# Design review: a minibinder for sarcosine oxidase subunit gamma

The target is sarcosine oxidase subunit gamma from Alphaproteobacteria.

Target sequence: MTPHIIPARNWPLENRLPLLATWPADRRNRLLDLSALPRFGLRGPGTTAWLIACGYPLPESMDHAIETDGMTIARLGAEEFVILADPIAGSPRLAQLRREWRDAPDPRGFDAYREESWCWLNLSGPAVPEALPLLTGIDSRIHVFGPGTVMQTRAMHMDAVLIRNERGGQPGLDMLFDIASSEYAADFIADILPDFGMGRLAG

Starting binder sequence: MSYNKKIIEKYKKEYRKEYKKYVKKNYGLEFDEKDFDEFLKYYLYMLNKHKLYGFSKKSYILLFRAILRKYFKEIKYR

A model of the two together, with the target as the first chain:
């Protein structure tokens, strides 16, 4: 007998972390699994031009991020972007962007499959700056890694995109890495960052 | 000797100071060499479990403090 009915989309931490109805207002240190929230990755020829033509402001420099219209737009390369939904206010604009891209003629960039292939974890709270060196202690840039910047580096022994920001008026870090490493990352954070209470948000 | 045992020996004086300060401040306990050695086994286990090598001295001290808090809060004195 089949033990389970498999939903159309399962997230690796969905049975491990408590579900929260909304972003916590308590300003405590938190690790949140945001993998169920909308995100979109685009890369390749035509990406930058298409986004500009659609009226989206973009970071001018690589390894920078901006917050706009309920989205975080991070620039990972000359023609590569990751766009994250605002986990607090939501991002109807991101859903619109995905529809516009789907219907647009070439050149418009290529889907980088970030919603399908990547885990999205967020650390937030006053302890975030002190946690950064524990995530990537060998990359010395971590000591000067401030809001609005991106690091593409090894963290928790994985290739990761780290986006330094502020969430809910608190220091924040978005981390994106291979979805298959989700449980390992949760184990790492539970052991090494014990001051961060763990949870997840529904998509 | 494993790499992480060498790291522990390299910073053992600092770790002893951190342990002593922590247990006195948070639990009113005096330093006990056997208790410290027991914790160092747990700390070594955590360094090995998560392959935590190549860190700066500052980062190793931060790691020690974090694992020390986890140990006392979740293992020894929940």
């Amino acid at each position: 007998m089949t033990p389970h009915i498999i939903p159309a989309r399962n997230w690796p931490l969905e049975n491990r972390l408590p579900l929260l109805a909304t972003w916590p207002a308590d300003r405590r240190n938190r690790l949140l699994d945001l993998s169920a929230l909308p995100r979109f990755g685009l890369r390749g020829p035509g990406t930058t031009a298409w986004l500009i033509a659609c009226g989206y402001p973009l970071p001018e420099s690589m390894d920078h991020a901006i917050e706009t219209d309920g989205m975080t737009i991070a620039r990972l390369g000359a023609e590569e972007f990751v766009i994250l939904a605002d986990p607090i206010a939501g991002s109807p604009r991101l859903a619109q962007l995905r529809r516009e891209w789907r219907d647009a003629p070439d050149p418009r960039g290529f889907d980088a499959y970030r919603e399908e292939s990547w885990c999205w974890l967020n650390l937030s709270g006053p302890a975030v700056p002190e946690a950064l060196p524990l995530l990537t202690g060998i990359d010395s840039r971590i000591h000067v890694f401030g809001p609005g910047t991106v690091m593409q580096t090894r963290a928790m022994h994985m290739d990761a995109v780290l986006i330094r920001n502020e969430r809910g008026g608190q220091p924040g870090l978005d981390m994106l890495f291979d979805i298959a490493s989700s449980e390992y990352a949760a184990d790492f954070i539970a052991d090494i960052l014990p001051d961060f209470g763990m949870g997840r948000l529904a998509g | 000797m494993s790499y992480n045992k060498k790291i522990i020996e390299k910073y053992k004086k600092e770790y002893r100071k951190e342990y002593k300060k922590y247990v006195k401040k948070n639990y009113g306990l005096e330093f006990d060499e056997k208790d410290f050695d027991e914790f160092l086994k747990y700390y070594l286990y955590m360094l090995n479990k998560h392959k935590l090598y190549g860190f700066s001295k500052k980062s190793y001290i931060l790691l020690f403090r974090a694992i020390l808090r986890k140990y006392f809060k979740e293992i020894k004195y929940r």

All structures and binding effects here are computed, not measured, and may be mistaken.

## Design 1: M46→P and H50→L

The starting binder is the first reference. On its second helix, M46 rests against target D191. H50 lies against target F188, D191 and I192, hydrogen-bonding to D191 and, through its backbone, to target H157.

Predicted binding by this variant trails that of the reference by a wide margin. No reliable bound arrangement emerges. Proline may disrupt the helix, and leucine cannot supply a side-chain hydrogen bond, but the two effects cannot be separated.

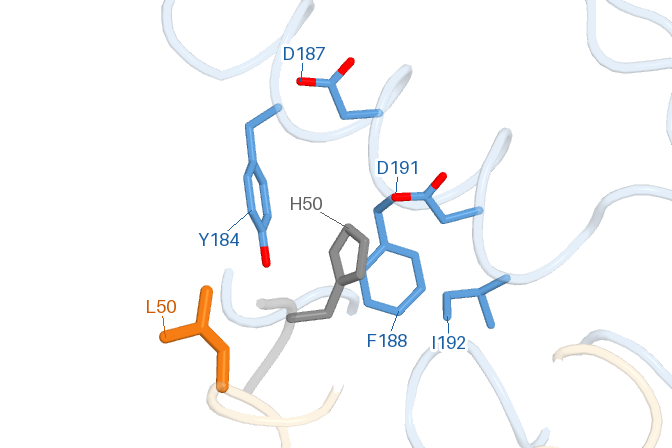
H50→L overlaid on the reference pose near target Y184, D187, F188, D191 and I192, with the old side chain gray, the new one orange and target residues blue. The close-ups each come from a single predicted structure, whose polar contacts are dashed; the discussion ignores those that don't recur across predictions.

## Design 2: H50→Y

Tyrosine replaces binder H50, whose ring touches target F188 and I192 and hydrogen-bonds to D191.

The variant is predicted to bind far less strongly than the reference and is set aside. Its placement on the target is uncertain, so contacts cannot explain the drop. An aromatic ring with a hydrogen-bond donor is apparently not enough in this sequence.

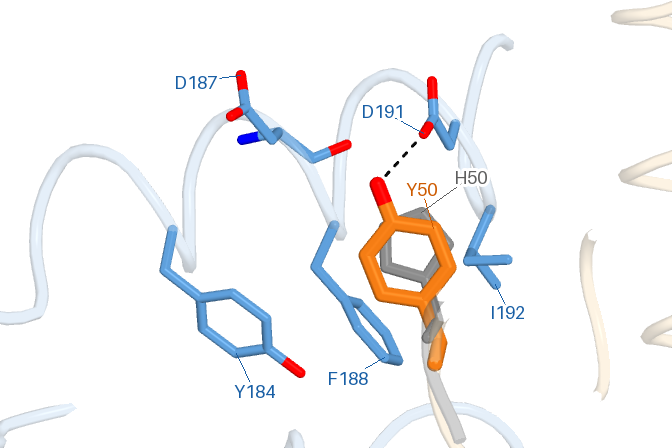
H50→Y beside target Y184, D187, F188, D191 and I192.

## Design 3: H50→Y and E74→L

The same tyrosine is paired with a substitution on the binder's third helix, where E74 only grazes target P194.

With both, the binder likely ranks far below the reference, which stays in place. Again there is no dependable model of the complex. Exchanging a peripheral charge for leucine does not rescue the tyrosine variant.

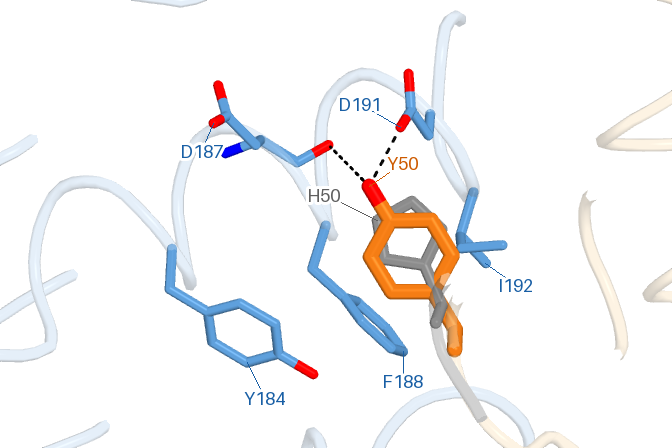
H50→Y in the double variant, with target Y184, D187, F188, D191 and I192.

## Design 4: L62→P and E74→L

Both positions lie on the binder's third helix. L62 sits against target P133, while E74 just reaches target P194.

With this pair in place, the binder is expected to bind much worse than the reference, and neither substitution is kept. P62 still meets target P133, and L74 contacts target P194 and D195, but the binder shifts. It gains contacts with target P133, L134 and G137, while binder M46 leaves target D191, H50 leaves target F188, and K51 loses its backbone hydrogen bond to target H157. Proline may distort the helix and so move the binder, though it is not tested alone.

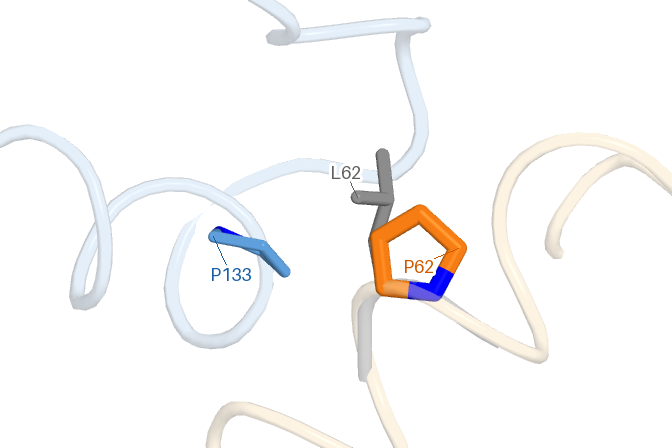
L62→P next to target P133, with the earlier binder overlaid on the new pose.

## Design 5: K51→G and L63→F

Binder K51, in the loop between the second and third helices, touches target H157 and hydrogen-bonds to it through the backbone. L63, on the third helix, lies against target L134 and I192.

With these substitutions, predicted binding weakens, and the reference stands. G51 keeps the backbone bond but gives up the packing. F63 retains both hydrophobic partners, while binder L52 loses contact with target I192. The larger ring may disturb neighboring packing, although a contribution from glycine cannot be excluded.

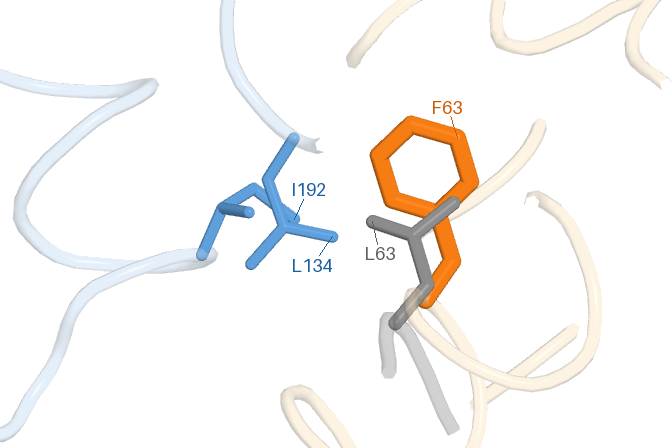
L63→F with target L134 and I192.

## Design 6: G54→A and A66→R

In the binder's loop, G54 skims target I138. On the third helix, A66 makes only light contact with target L134, I192 and P194.

Computed binding by this variant falls far short of the reference, and the pair is dropped. No trustworthy pose is found. Arginine may be too long and too charged for these nonpolar surroundings, or the loop may need glycine's flexibility.

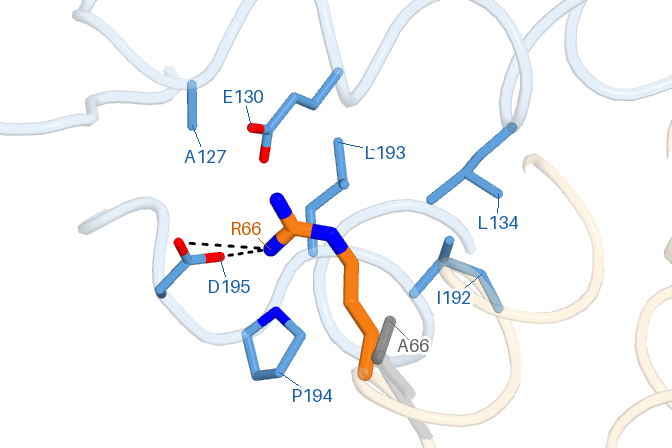
A66→R among target residues including E130, L134, I192, P194 and D195.

## Design 7: L63→M

Methionine replaces binder L63, which bridges the hydrophobic side chains of target L134 and I192.

The variant is predicted to bind much less strongly than the reference and is not retained. The binder has no well-defined position, leaving no new contacts to inspect. Since methionine is also nonpolar, a reasonable inference is that leucine's compact, branched shape matters here.

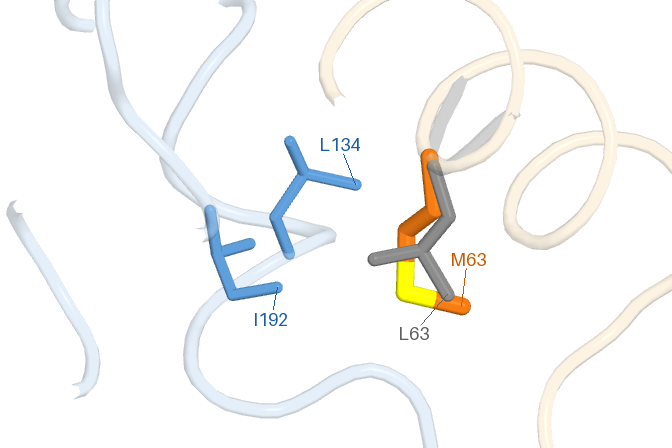
L63→M overlaid on the reference pose, with target L134 and I192.

## Design 8: A66→S

Serine adds a hydroxyl at binder A66, on the third helix, where the methyl group lightly brushes target L134, I192 and P194.

With A66→S, the binder likely ranks above the reference, and this design becomes the new reference. S66 hydrogen-bonds to the backbone of target I192, although binder L62 loses its packing against target P133. A small donor probably suits this spot because it can reach a backbone carbonyl without crowding the nonpolar side chains nearby.

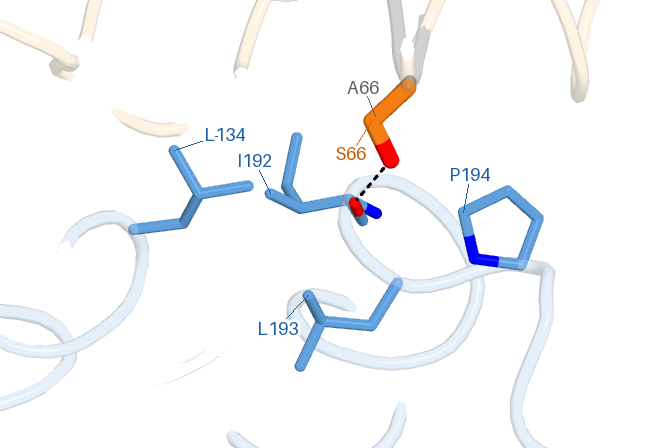
A66→S with target L134, I192, L193 and P194.

## Design 9: I67→Y

With S66 carried forward, tyrosine replaces the adjacent binder residue I67, which rests on target I192.

With I67→Y in place, the binder is expected to bind far worse than the reference, so isoleucine stays. The complex cannot be modelled with confidence. A long ring with a polar tip may fit poorly where two aliphatic side chains meet.

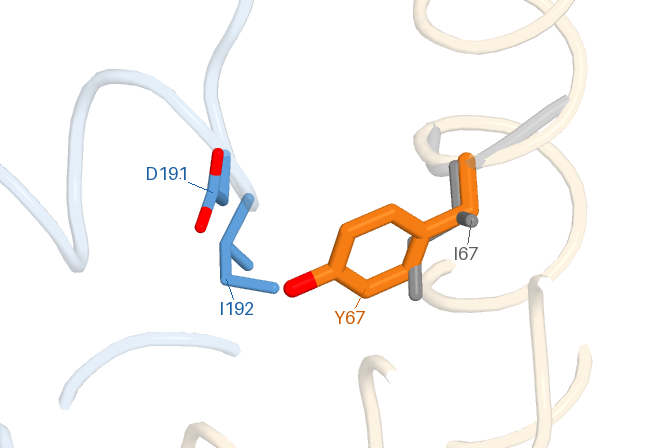
I67→Y overlaid on the reference pose near target D191 and I192.

## Design 10: L62→Y and K70→Y

On the reference's third helix, L62 only grazes target E130 and L134. Binder K70 forms a salt bridge with target D191, hydrogen-bonds to the backbone of target A190, and lies along D191 and P194.

With the two tyrosines, predicted binding weakens sharply, and both are discarded. Y62 settles against target E130 and L134, but Y70 keeps only the P194 contact. Binder F55 moves from target G137 to P133 and L134, and binder I67 loses target I192. Losing lysine's charge pairing and hydrogen bond is a plausible cause, though neither substitution is isolated.

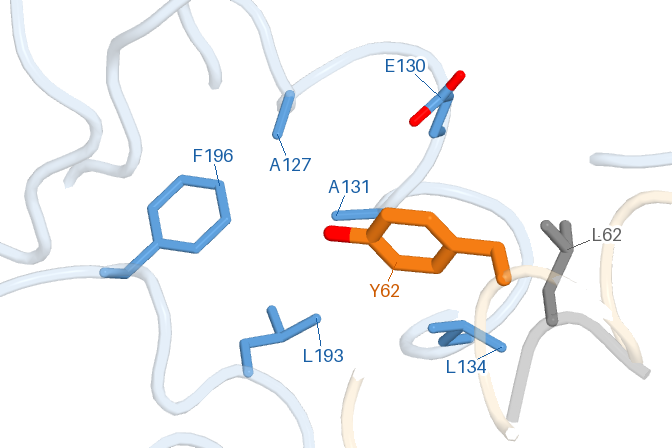
L62→Y with target A127, E130, A131, L134, L193 and F196.

## Design 11: H50→K and F55→L

Binder H50 hydrogen-bonds to target H157 and D191 and touches F188 and I192. In the binder's loop, F55 lies over target G137.

Modelled binding by this variant lags far behind that of the reference, which is retained. No convincing bound pose results. Lysine could in principle pair with target D191, but each substitution removes a flat ring, and either loss may cost packing.

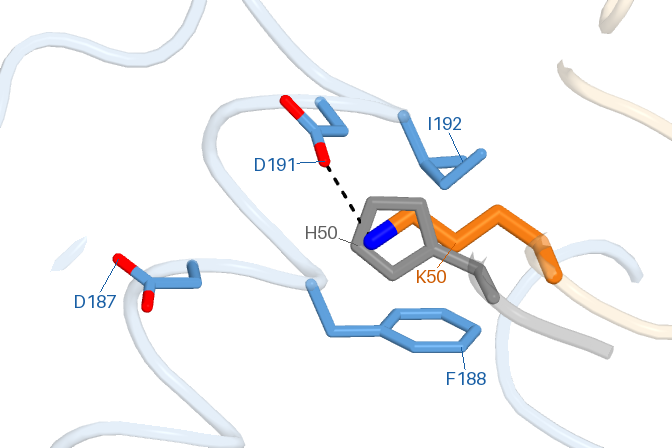
H50→K near target D187, F188, D191 and I192.

## Design 12: M46→L and K51→G

On the binder's second helix, M46 touches target D191. Binder loop residue K51 engages target H157 through a backbone hydrogen bond.

The variant is predicted to bind about as strongly as the reference and is not carried forward. L46 and G51 preserve those contacts, and binder F55 gains one with target L134. The bond from position 51 needs no side chain, which may explain the tolerance. This also hints that F63 is the costlier change in design 5, though the backgrounds differ.

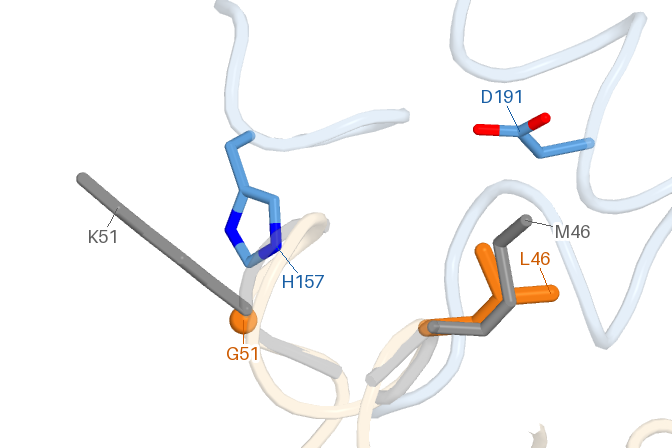
K51→G and M46→L with target H157 and D191.

## Design 13: H50→Y and S59→Q

Binder H50 contacts target H157, F188, D191 and I192 from the end of the second helix. Early in the third helix, S59 hydrogen-bonds to target D139.

With this pair, the binder likely ranks above the reference and takes its place. Y50 keeps histidine's contacts, extends to target Y184 and D187, and hydrogen-bonds to the D187 backbone. Q59 rests against target D139 and hydrogen-bonds to the backbone of target P133. Binder L62 regains target P133, while F55 loses target G137.

Broader packing and new bonds to the target backbone may account for the gain. Yet tyrosine fares very poorly in designs 2 and 3, so its fit seems to depend on S66, Q59 or both.

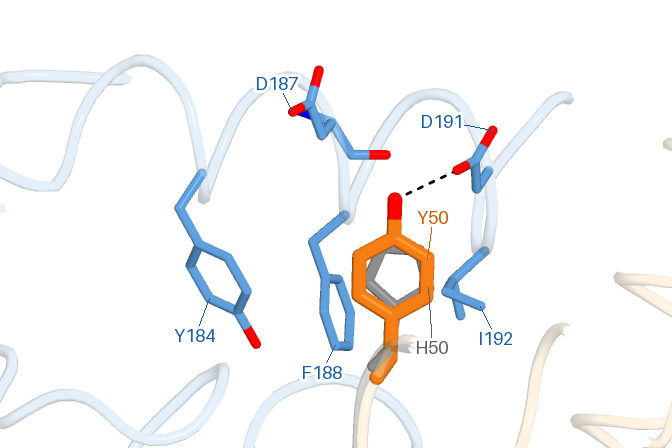
H50→Y in this design, with target Y184, D187, F188, D191 and I192.

## Design 14: M46→I and K73→R

The reference now carries Y50, Q59 and S66. Its M46 lies against target D191, and K73, on the third helix, forms a salt bridge with target D195.

With these substitutions in place, the binder is expected to bind better, and it becomes the reference. I46 and R73 keep the same partners, so the contacts do not explain the gain. Branched isoleucine might pack more snugly, or arginine might meet the carboxylate with better geometry.

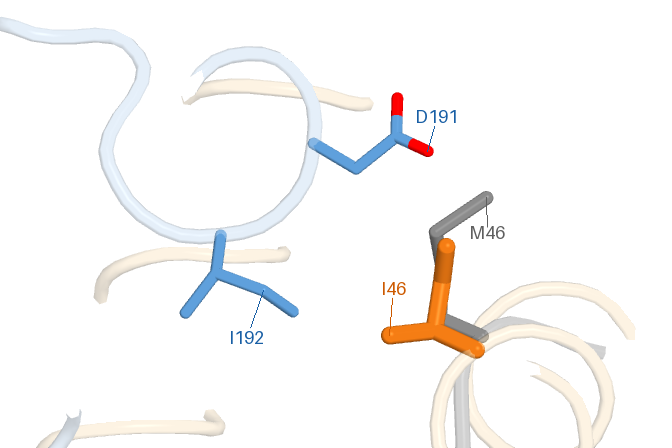
M46→I beside target D191 and I192.

## Design 15: L63→F and S66→Q

On the binder's third helix, L63 contacts target L134 and I192, and S66 hydrogen-bonds to the I192 backbone.

With this pair, predicted binding weakens, and the reference is unchanged. F63 keeps its partners, while Q66 touches target L134 and P194 but lacks serine's hydrogen bond. Binder I46 and L62 pick up target I192 and L134 respectively, as binder I67 and F55 lose them. The missing bond, the added bulk or both may be responsible.

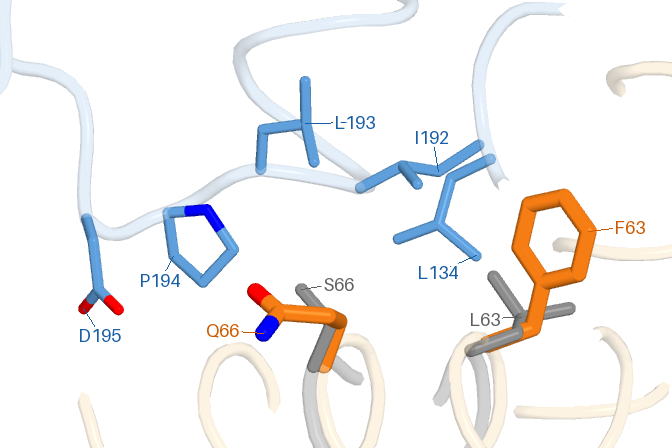
S66→Q and L63→F with target L134, I192, L193, P194 and D195.

## The resulting binder

Design 14 is the best overall, carrying M46→I, H50→Y, S59→Q, A66→S and K73→R. It is predicted to bind far better than the starting binder, and its interface is modelled with confidence.

Final sequence: MSYNKKIIEKYKKEYRKEYKKYVKKNYGLEFDEKDFDEFLKYYLYILNKYKLYGFSKKQYILLFRSILRKYFREIKYR

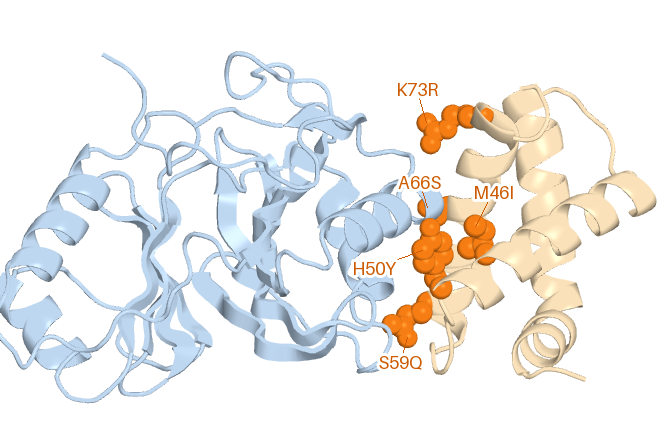
The final complex, with the target pale blue, the binder pale orange and side chains that differ from the start as orange spheres.

## What this target wants from a binder

The predictions favor branched aliphatic side chains over target L134 and I192, supplied by binder L63 and I67 and flanked by L52 on target F188 and F55 on target L134 and G137. Beside this patch, they favor a small donor at binder position 66, where serine reaches the target backbone and gives the only gain traced to a single substitution.

The target's acidic residues are met by positive charges: binder K49 and K70 pair with target D191, and R69 and R73 with target D195. Binder position 50 favors a ring that can hydrogen-bond, with tyrosine succeeding only alongside S66 and Q59. Position 46 accepts medium-sized nonpolar residues, and position 51 appears to work mainly through its backbone.

The predictions argue against methionine at binder position 63 and tyrosine at 67. Less directly, because these changes come in pairs, they also discourage proline within the contact helices, phenylalanine at 63, long side chains at 66 and giving up the charge at 70. A substitution that ranks poorly alone can be worth retesting once other parts of the interface change.